The binder covered a patch of strands, helices and loops on a DUF1851 domain-containing protein from Actinomycetes. Acidic side chains were scattered among hydrophobic ones across this surface, and a strand offered its backbone for hydrogen bonding. All structures and outcomes here came from computed models of the complex, not from measurements.

Target sequence: MSRFADAYEEGRRLGTGEASSFPEPVGAFLRQYHGREFGSGVYRVHDSASVAVFGSVLEMFPVWTGRVVPFGFDWLGRQFAFEPAAEQVLLFEPGTAEVLEIPGGFAAFHEEVLLDEPEAALAASFFEEWVTTAGKPPAWGSCAGYQVPLFLGGADTVANLEEIDLDVYWSLTAQIAQGVAGG

Starting nanobody: EVQLVESGGGLVQPGGSLRLSCAASGRTFSGNRMGWYRQAPGKGRELVAGIFGRRGNTGYADSVKGRFTISRDNAKNTLYLQMNSLRPEDTAVYYCAFDRRYGFSVDGNYFDYWGQGTLVTVSS

Backbone model:
Amino acid sequence: MSRFADAYEEGRRLGTGEASSFPEPVGAFLRQYHGREFGSGVYRVHDSASVAVFGSVLEMFPVWTGRVVPFGFDWLGRQFAFEPAAEQVLLFEPGTAEVLEIPGGFAAFHEEVLLDEPEAALAASFFEEWVTTAGKPPAWGSCAGYQVPLFLGGADTVANLEEIDLDVYWSLTAQIAQGVAGG
Amino acid sequence: EVQLVESGGGLVQPGGSLRLSCAASGRTFSGNRMGWYRQAPGKGRELVAGIFGRRGNTGYADSVKGRFTISRDNAKNTLYLQMNSLRPEDTAVYYCAFDRRYGFSVDGNYFDYWGQGTLVTVSS
């Protein structure tokens, strides 16, 4: 955990919620980092208020209900959760309507994947483009969300991003995905 | 802009082998994901194999495990699919795909860039 926090320049606690009481190893991580941001907002750790968004995540991806422990989110509003049965991290991607399996386990996600693969894991260059265009990272509780979801043919570019409340983004995207699947 | 060009498709007898190539231009591999997809006549496009991360983590559809191998050559900016023990059910147009995501998903159909496809026919 400490190498990750050093490399990403651990920020102040921006969230006003508490550490959620979740099973280990997520519980200890949240007690230490809840409500904090890293890398000037590229990656953020849930608190008790922000984690409520995971209700909408599970509406979009209901097969995962009861199977994962949420812990983080990024500047695109993508959600990271731990799957205890497989000891792996899952990335819930609302833009493509996918759940991406990330091998290596919870500790390795922070201490290896985020250090070795920042471009692929957090879209770090895309974040820099966003900040350059918008003038600032998304506010706490917000994300740069796709105006037209990628699964509906939206472009994967800054022009198709706008700052939006995290909970609104997930609720709307989940409803759109359910409508497309229903026909 | 990324462009992807597949090659290596053709007609092969059951039990035979083929190696598909996908030449990428416009961007070098940076740990992002690439994949091979296929689409049989009258069916939806399905994942065959994926590769992601600088270390080359791979994943396979159950129907091809043990028979197909995805690999890449970063110096040539080229993705490969080695297909062994081919069956008539492997007959499809095979597509190469690339995007900025990280990780493996058997259910996802989105990629930022797709190739034009190369036809593989497995028949007597």
């Amino acid at each position: 955990m400490s190498r990750f926090a050093d490399a990403y320049e651990e920020g102040r606690r921006l969230g006003t919620g508490e550490a959620s009481s979740f099973p280990e190893p997520v519980g200890a991580f949240l007690r230490q980092y809840h409500g904090r941001e890293f890398g000037s907002g590229v990656y953020r750790v849930h608190d008790s208020a922000s984690v409520a968004v995971f209700g909408s995540v599970l509406e979009m991806f209901p097969v995962w209900t009861g199977r994962v422990v949420p812990f983080g989110f990024d500047w695109l509003g993508r959600q990271f959760a731990f799957e205890p049965a497989a000891e792996q991290v899952l990335l819930f991607e609302p833009g493509t309507a996918e759940v991406l399996e990330i091998p290596g386990g919870f500790a390795a996600f922070h201490e290896e994947v985020l250090l070795d693969e920042p471009e692929a894991a957090l879209a770090a260059s895309f974040f820099e483009e966003w900040v350059t265009t918008a003038g600032k990272p998304p506010a706490w509780g917000s994300c740069a969300g796709y105006q037209v979801p990628l699964f509906l043919g939206g472009a994967d570019t800054v022009a198709n991003l706008e700052e939006i409340d995290l909970d609104v983004y997930w609720s709307l995207t989940a409803q759109i995905a359910q409508g497309v699947a229903g026909g | 802009e990324v462009q992807l060009v597949e090659s290596g498709g053709g007609l092969v007898q059951p039990g035979g082998s083929l190696r598909l190539s996908c030449a990428a231009s416009g961007r070098t591999f940076s740990g992002n994901r690439m994949g091979w997809y296929r689409q049989a006549p009258g069916k939806g496009r399905e994942l065959v194999a994926g590769i992601f991360g600088r270390r080359g983590n791979t994943g396979y559809a159950d129907s091809v495990k043990g028979r197909f191998t995805i690999s890449r050559d970063n110096a040539k900016n080229t993705l490969y699919l080695q297909m062994n023990s081919l069956r008539p059910e492997d007959t499809a147009v095979y597509y190469c795909a690339f995007d900025r995501r990280y990780g493996f998903s058997v259910d996802g159909n989105y990629f930022d860039y797709w190739g034009q496809g190369t036809l593989v026919t497995v028949s007597s």

Numbering is sequential along each chain rather than by an antibody scheme, and residues are the binder's unless marked as the target's. Each mutant was compared with its parent, the best design up to that point.

The first mutant combined F52Y, R101Y and F104D. In CDR2, F52 rested against target P103. In CDR3, R101 formed salt bridges with target E93 and D156, while F104 shared a backbone hydrogen bond with target E101. The mutant ranked far lower. It could not be placed reliably, so its contacts were unknown, but losing a positive charge and adding a negative one probably suited this acidic surface poorly.

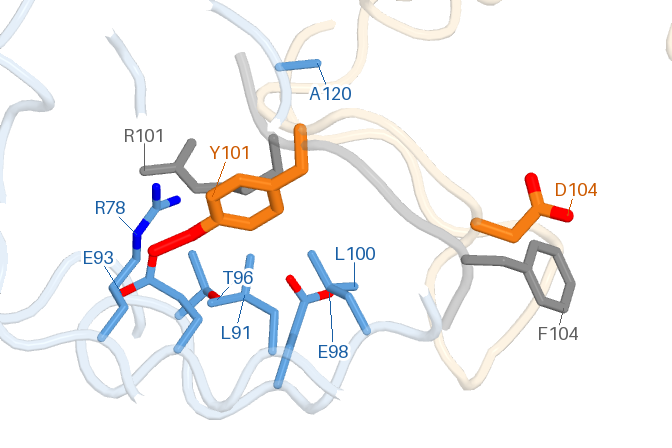
R101Y and F104D with target E93, T96 and E98, showing old side chains in gray, new ones in orange and the target in blue. The close-ups each come from a single predicted structure, whose polar contacts are dashed; the text follows the consensus of the predictions, so the two can differ.

G53R and N57S changed residues that only grazed target E117 and P103, respectively. The predicted effect was strongly negative. No dependable binding mode emerged, and such faint original contacts did not explain why.

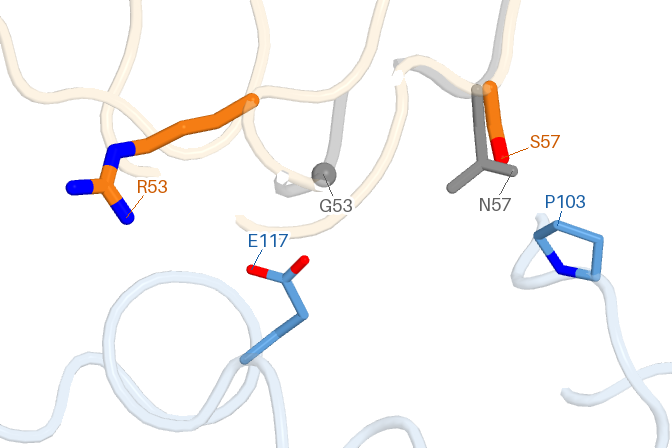
G53R and N57S, overlaid on the parent's pose, with target P103 and E117.

Next came G53L and S105D. G53 lay beside target E117, and S105 brushed target strand residues E98, V99 and L100. This pair was expected to reduce affinity greatly. Its placement was uncertain, though target E98 may have repelled the aspartate.

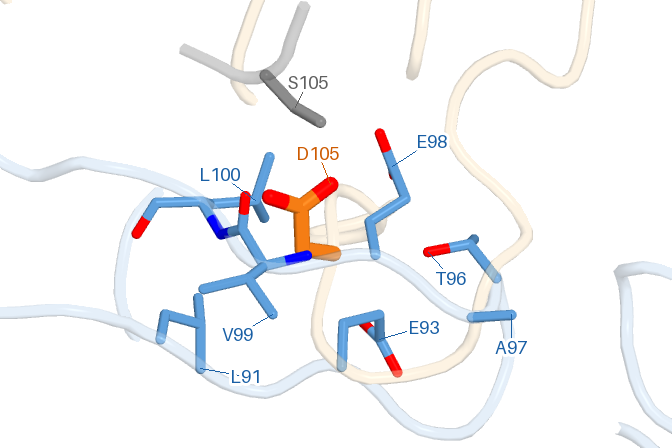
S105D, overlaid on the parent's pose, with target E98, V99 and L100.

F52R, N57K and D107Y altered two neighbors of target P103 and a CDR3 aspartate with no consistent partner. The mutant ranked far below the parent and had no clear orientation. A charge at position 52 was plausibly a poor match for the nonpolar proline ring.

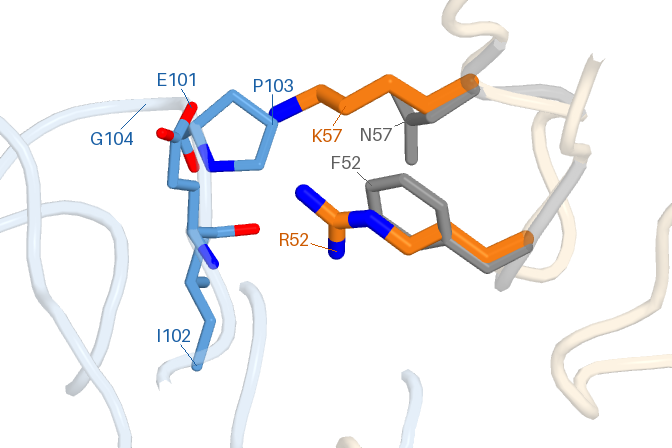
F52R and N57K, overlaid on the parent's pose, around target P103.

R100Y, R101Q and G103R all fell in CDR3. Both original arginines paired with target D156, and G103 skimmed target L100 and E101. The predicted effect was large and negative, leaving the interface unresolved. Losing the salt bridges of R101 or crowding the glycine's position could have been responsible.

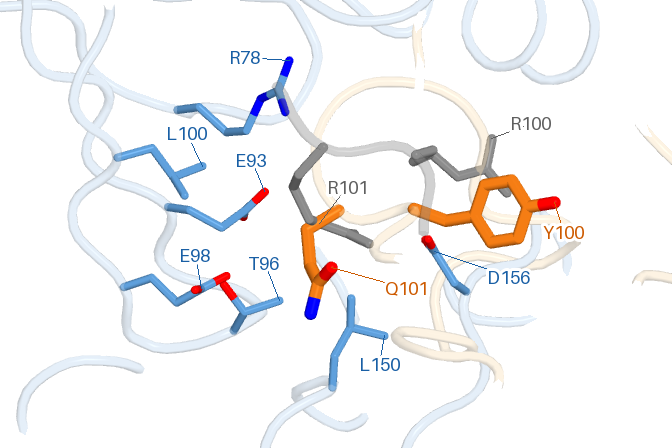
R101Q and R100Y, overlaid on the parent's pose, with target E93, T96 and D156.

Another mutant carried R33F, Y102R and S105A. R33 in CDR1 formed a salt bridge with target E98, Y102 nestled among target I102, V113, E117, A120 and A121, and S105 bordered the strand. Predicted affinity fell sharply. No new contacts could be trusted, but the lost ion pair and aromatic packing were both likely costs.

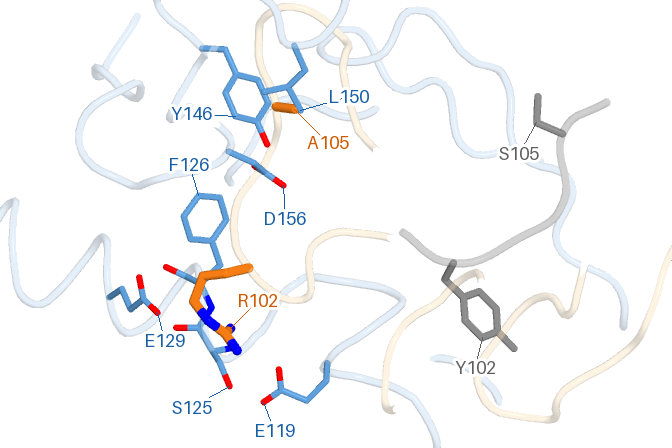
Y102R and S105A, overlaid on the parent's pose, with target F126, Y146 and D156.

R33W and Y110V replaced the partner of target E98 and a CDR3 ring lying against target T96 and L150. The result ranked much lower, without a settled position on the target. Tryptophan could not supply the charge, and valine may have been too short to replace the ring.

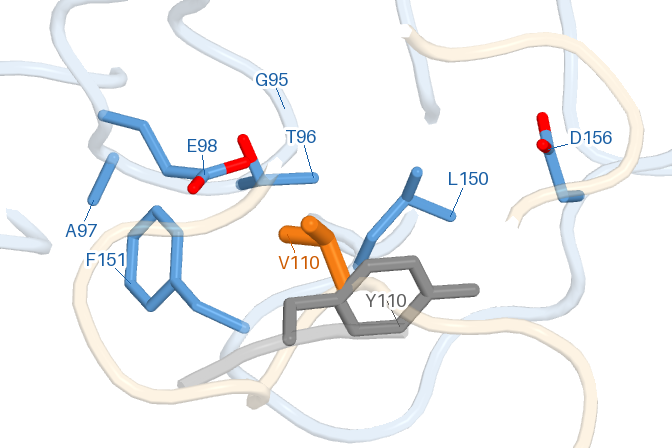
Y110V, overlaid on the parent's pose, with target T96, L150 and F151.

G53K and F104Q changed the glycine near target E117 and the residue bonded to the backbone of target E101. The swaps were expected to reduce affinity substantially, and the modelled complex was unreliable. Glutamine can make the same backbone bond, so that contact alone offered no explanation.

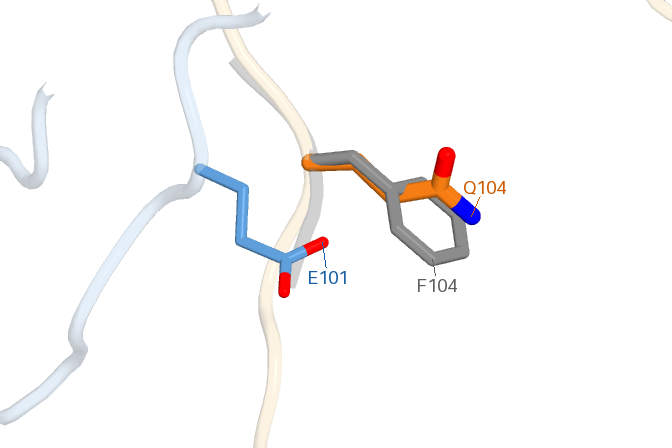
F104Q with target E101.

R33K, F52Y and G108R followed. R33 paired with target E98, G108 lightly contacted that same glutamate, and F52 covered target P103. The predicted effect was strongly negative, with no convincing fit. Lysine's shorter reach, the added hydroxyl or the loss of a flexible glycine might each have mattered.

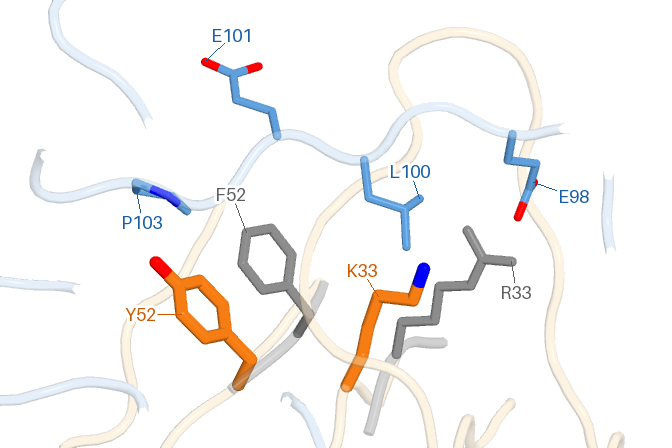
F52Y and R33K with target E98 and P103.

F52W, R54Y and F104R replaced the respective partners of target P103, E117 and E101. R54 had supplied both a salt bridge and hydrogen bonds to the target's backbone. This mutant ranked far lower and could not be positioned with confidence. Extra bulk at 52 or the lost salt bridge may have contributed.

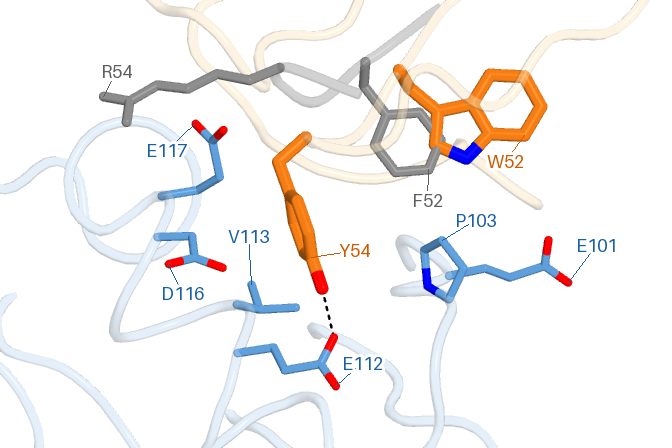
R54Y and F52W with target P103, D116 and E117.

G53A and R100H changed the glycine beside target E117 and an arginine that leaned on target F126 while pairing with target D156. Expected affinity was greatly reduced. The new interface was undefined, and the cause remained unclear.

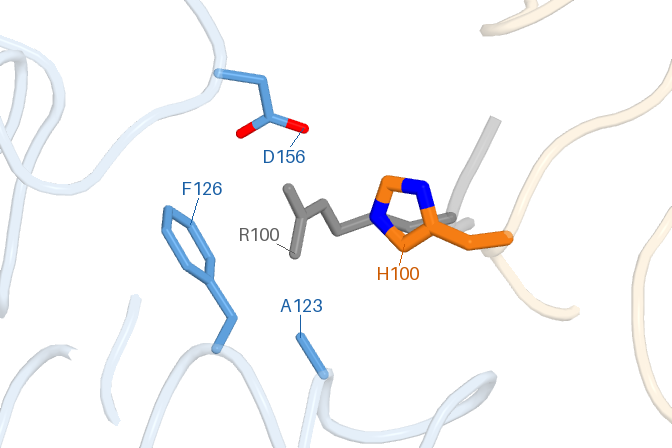
R100H with target A123, F126 and D156.

F52L and R100Y replaced the ring over target P103 and that same arginine at target F126 and D156. The predicted effect was positive, and this mutant became the parent. L52 still rested on the proline, whereas Y100 gave up the arginine's contacts and only grazed target A120. Elsewhere, F104 reached target P103, and V106 gained packing against target W64 and a backbone hydrogen bond with target V99, although R101 lost its packing against target L100. CDR3 seemed to have settled more closely along the strand, outweighing the lost salt bridge. Neither swap could be credited alone.

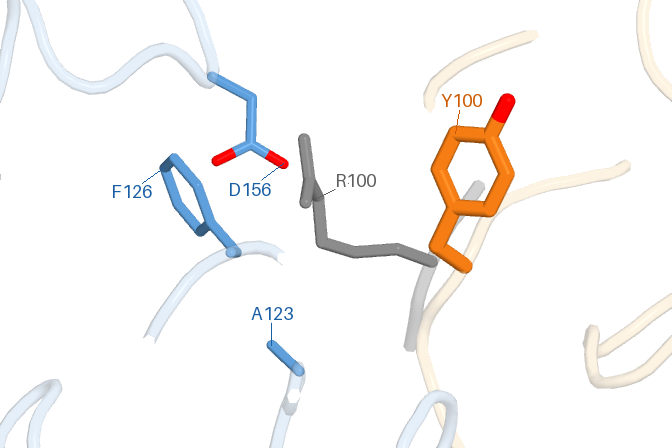
R100Y with target A123, F126 and D156.

On this parent came L52I, G53L and F104L. L52 and F104 both touched target P103, F104 also bonded to target E101, and G53 lay near target E117. The mutant ranked higher, and all three swaps were carried forward. I52 and L104 preserved their predecessors' contacts, while L53 found no stable partner. V106 gained packing against target L100, but R54 lost hydrogen bonds to target D116 and E117, as did S105 to target E98. A better hydrophobic fit may have compensated. Since leucine was tolerated at 53 here, S105D became the likelier culprit in the earlier G53L mutant, although the parents differed.

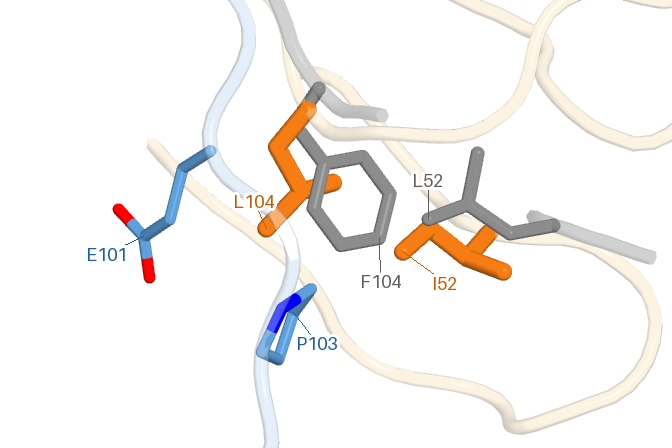
F104L and L52I with target E101 and P103.

R54Y, Y102E and S105K were then combined. R54 paired with target E117, Y102 sat against target I102, V113, E117 and A120, and S105 skirted the strand. The predicted effect was strongly negative. No reliable arrangement was found, but glutamate probably suited a largely hydrophobic site with an acidic rim poorly.

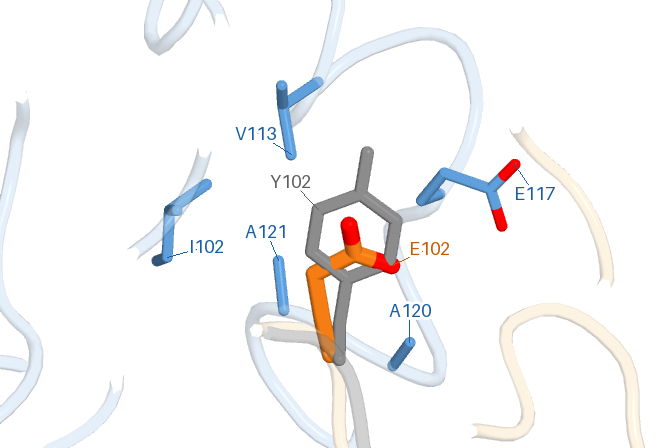
Y102E with target I102, V113, E117 and A120.

Y102R and Y110I exchanged the tyrosine in that site and the one spanning target T96, E98, L150 and F151. This mutant ranked far below the parent, with its contacts undetermined. Broad aromatic packing at one or both positions was probably hard to replace.

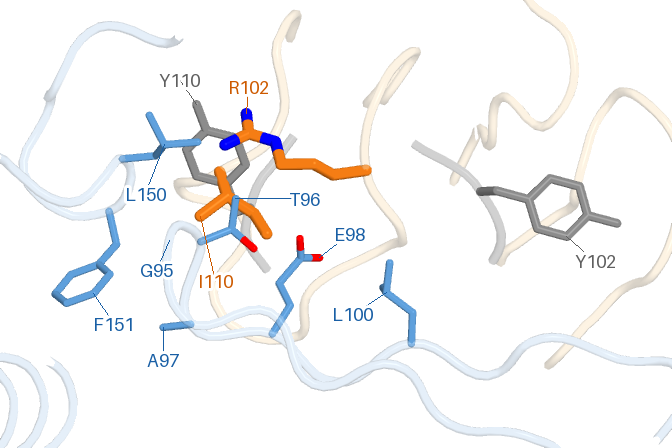
Y102R and Y110I, overlaid on the parent's pose, with target T96, E98, L150 and F151.

Y102P and S105R changed the ring beside target V113 and the serine near target E98. They were expected to reduce affinity severely, and no trustworthy geometry resulted. Proline removed the aromatic surface and may have bent CDR3, while arginine may have crowded the strand.

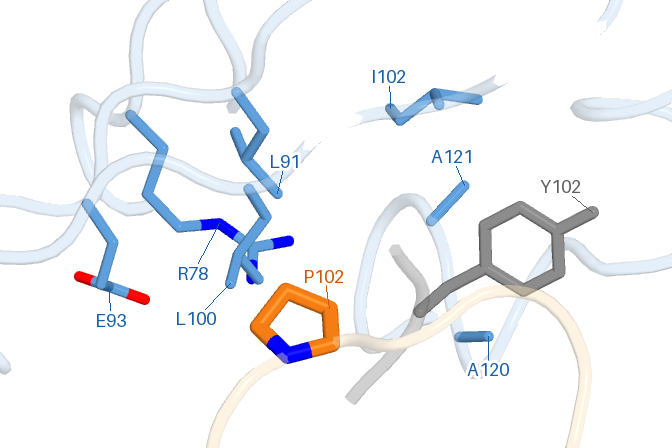
Y102P with target L100, I102, A120 and A121.

The best design overall carried F52I, G53L, R100Y and F104L. It ranked far higher than the start, and its interface was predicted with confidence.

Final sequence: EVQLVESGGGLVQPGGSLRLSCAASGRTFSGNRMGWYRQAPGKGRELVAGIILRRGNTGYADSVKGRFTISRDNAKNTLYLQMNSLRPEDTAVYYCAFDYRYGLSVDGNYFDYWGQGTLVTVSS

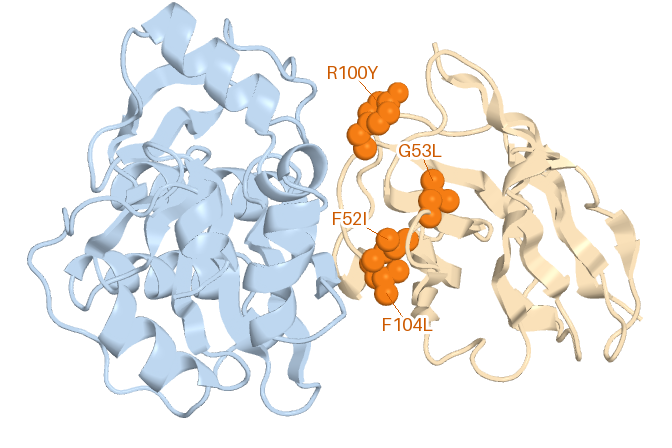
The final complex, with the target in pale blue, the binder in pale orange and side chains differing from the start as orange spheres.

For this target, the predictions favored a CDR3 lying along the strand, with backbone hydrogen bonds from L104 to target E101 and from V106 and D107 to target V99. Nonpolar packing surrounded these bonds: aliphatic side chains at 52 and 104 met target P103, V106 met target W64 and L100, and tyrosines at 102 and 110 covered the patches around target V113 and L150. Arginines at 33, 54, 55 and 101 paired with target E98, E117, E112 and D156, respectively, whereas the arginine at 100 was dispensable.

The predictions disfavored mutants that put charges at 52, 53, 104 or 105, enlarged the ring at 52, or replaced R33, R54, R101, Y102 or Y110. Because swaps always came in groups, these warnings applied to combinations more firmly than to any single residue. Even on this acidic surface, no mutant that introduced an arginine or lysine ranked higher. The favored pattern was positive charge where it had an acidic partner, around a closely fitted hydrophobic center.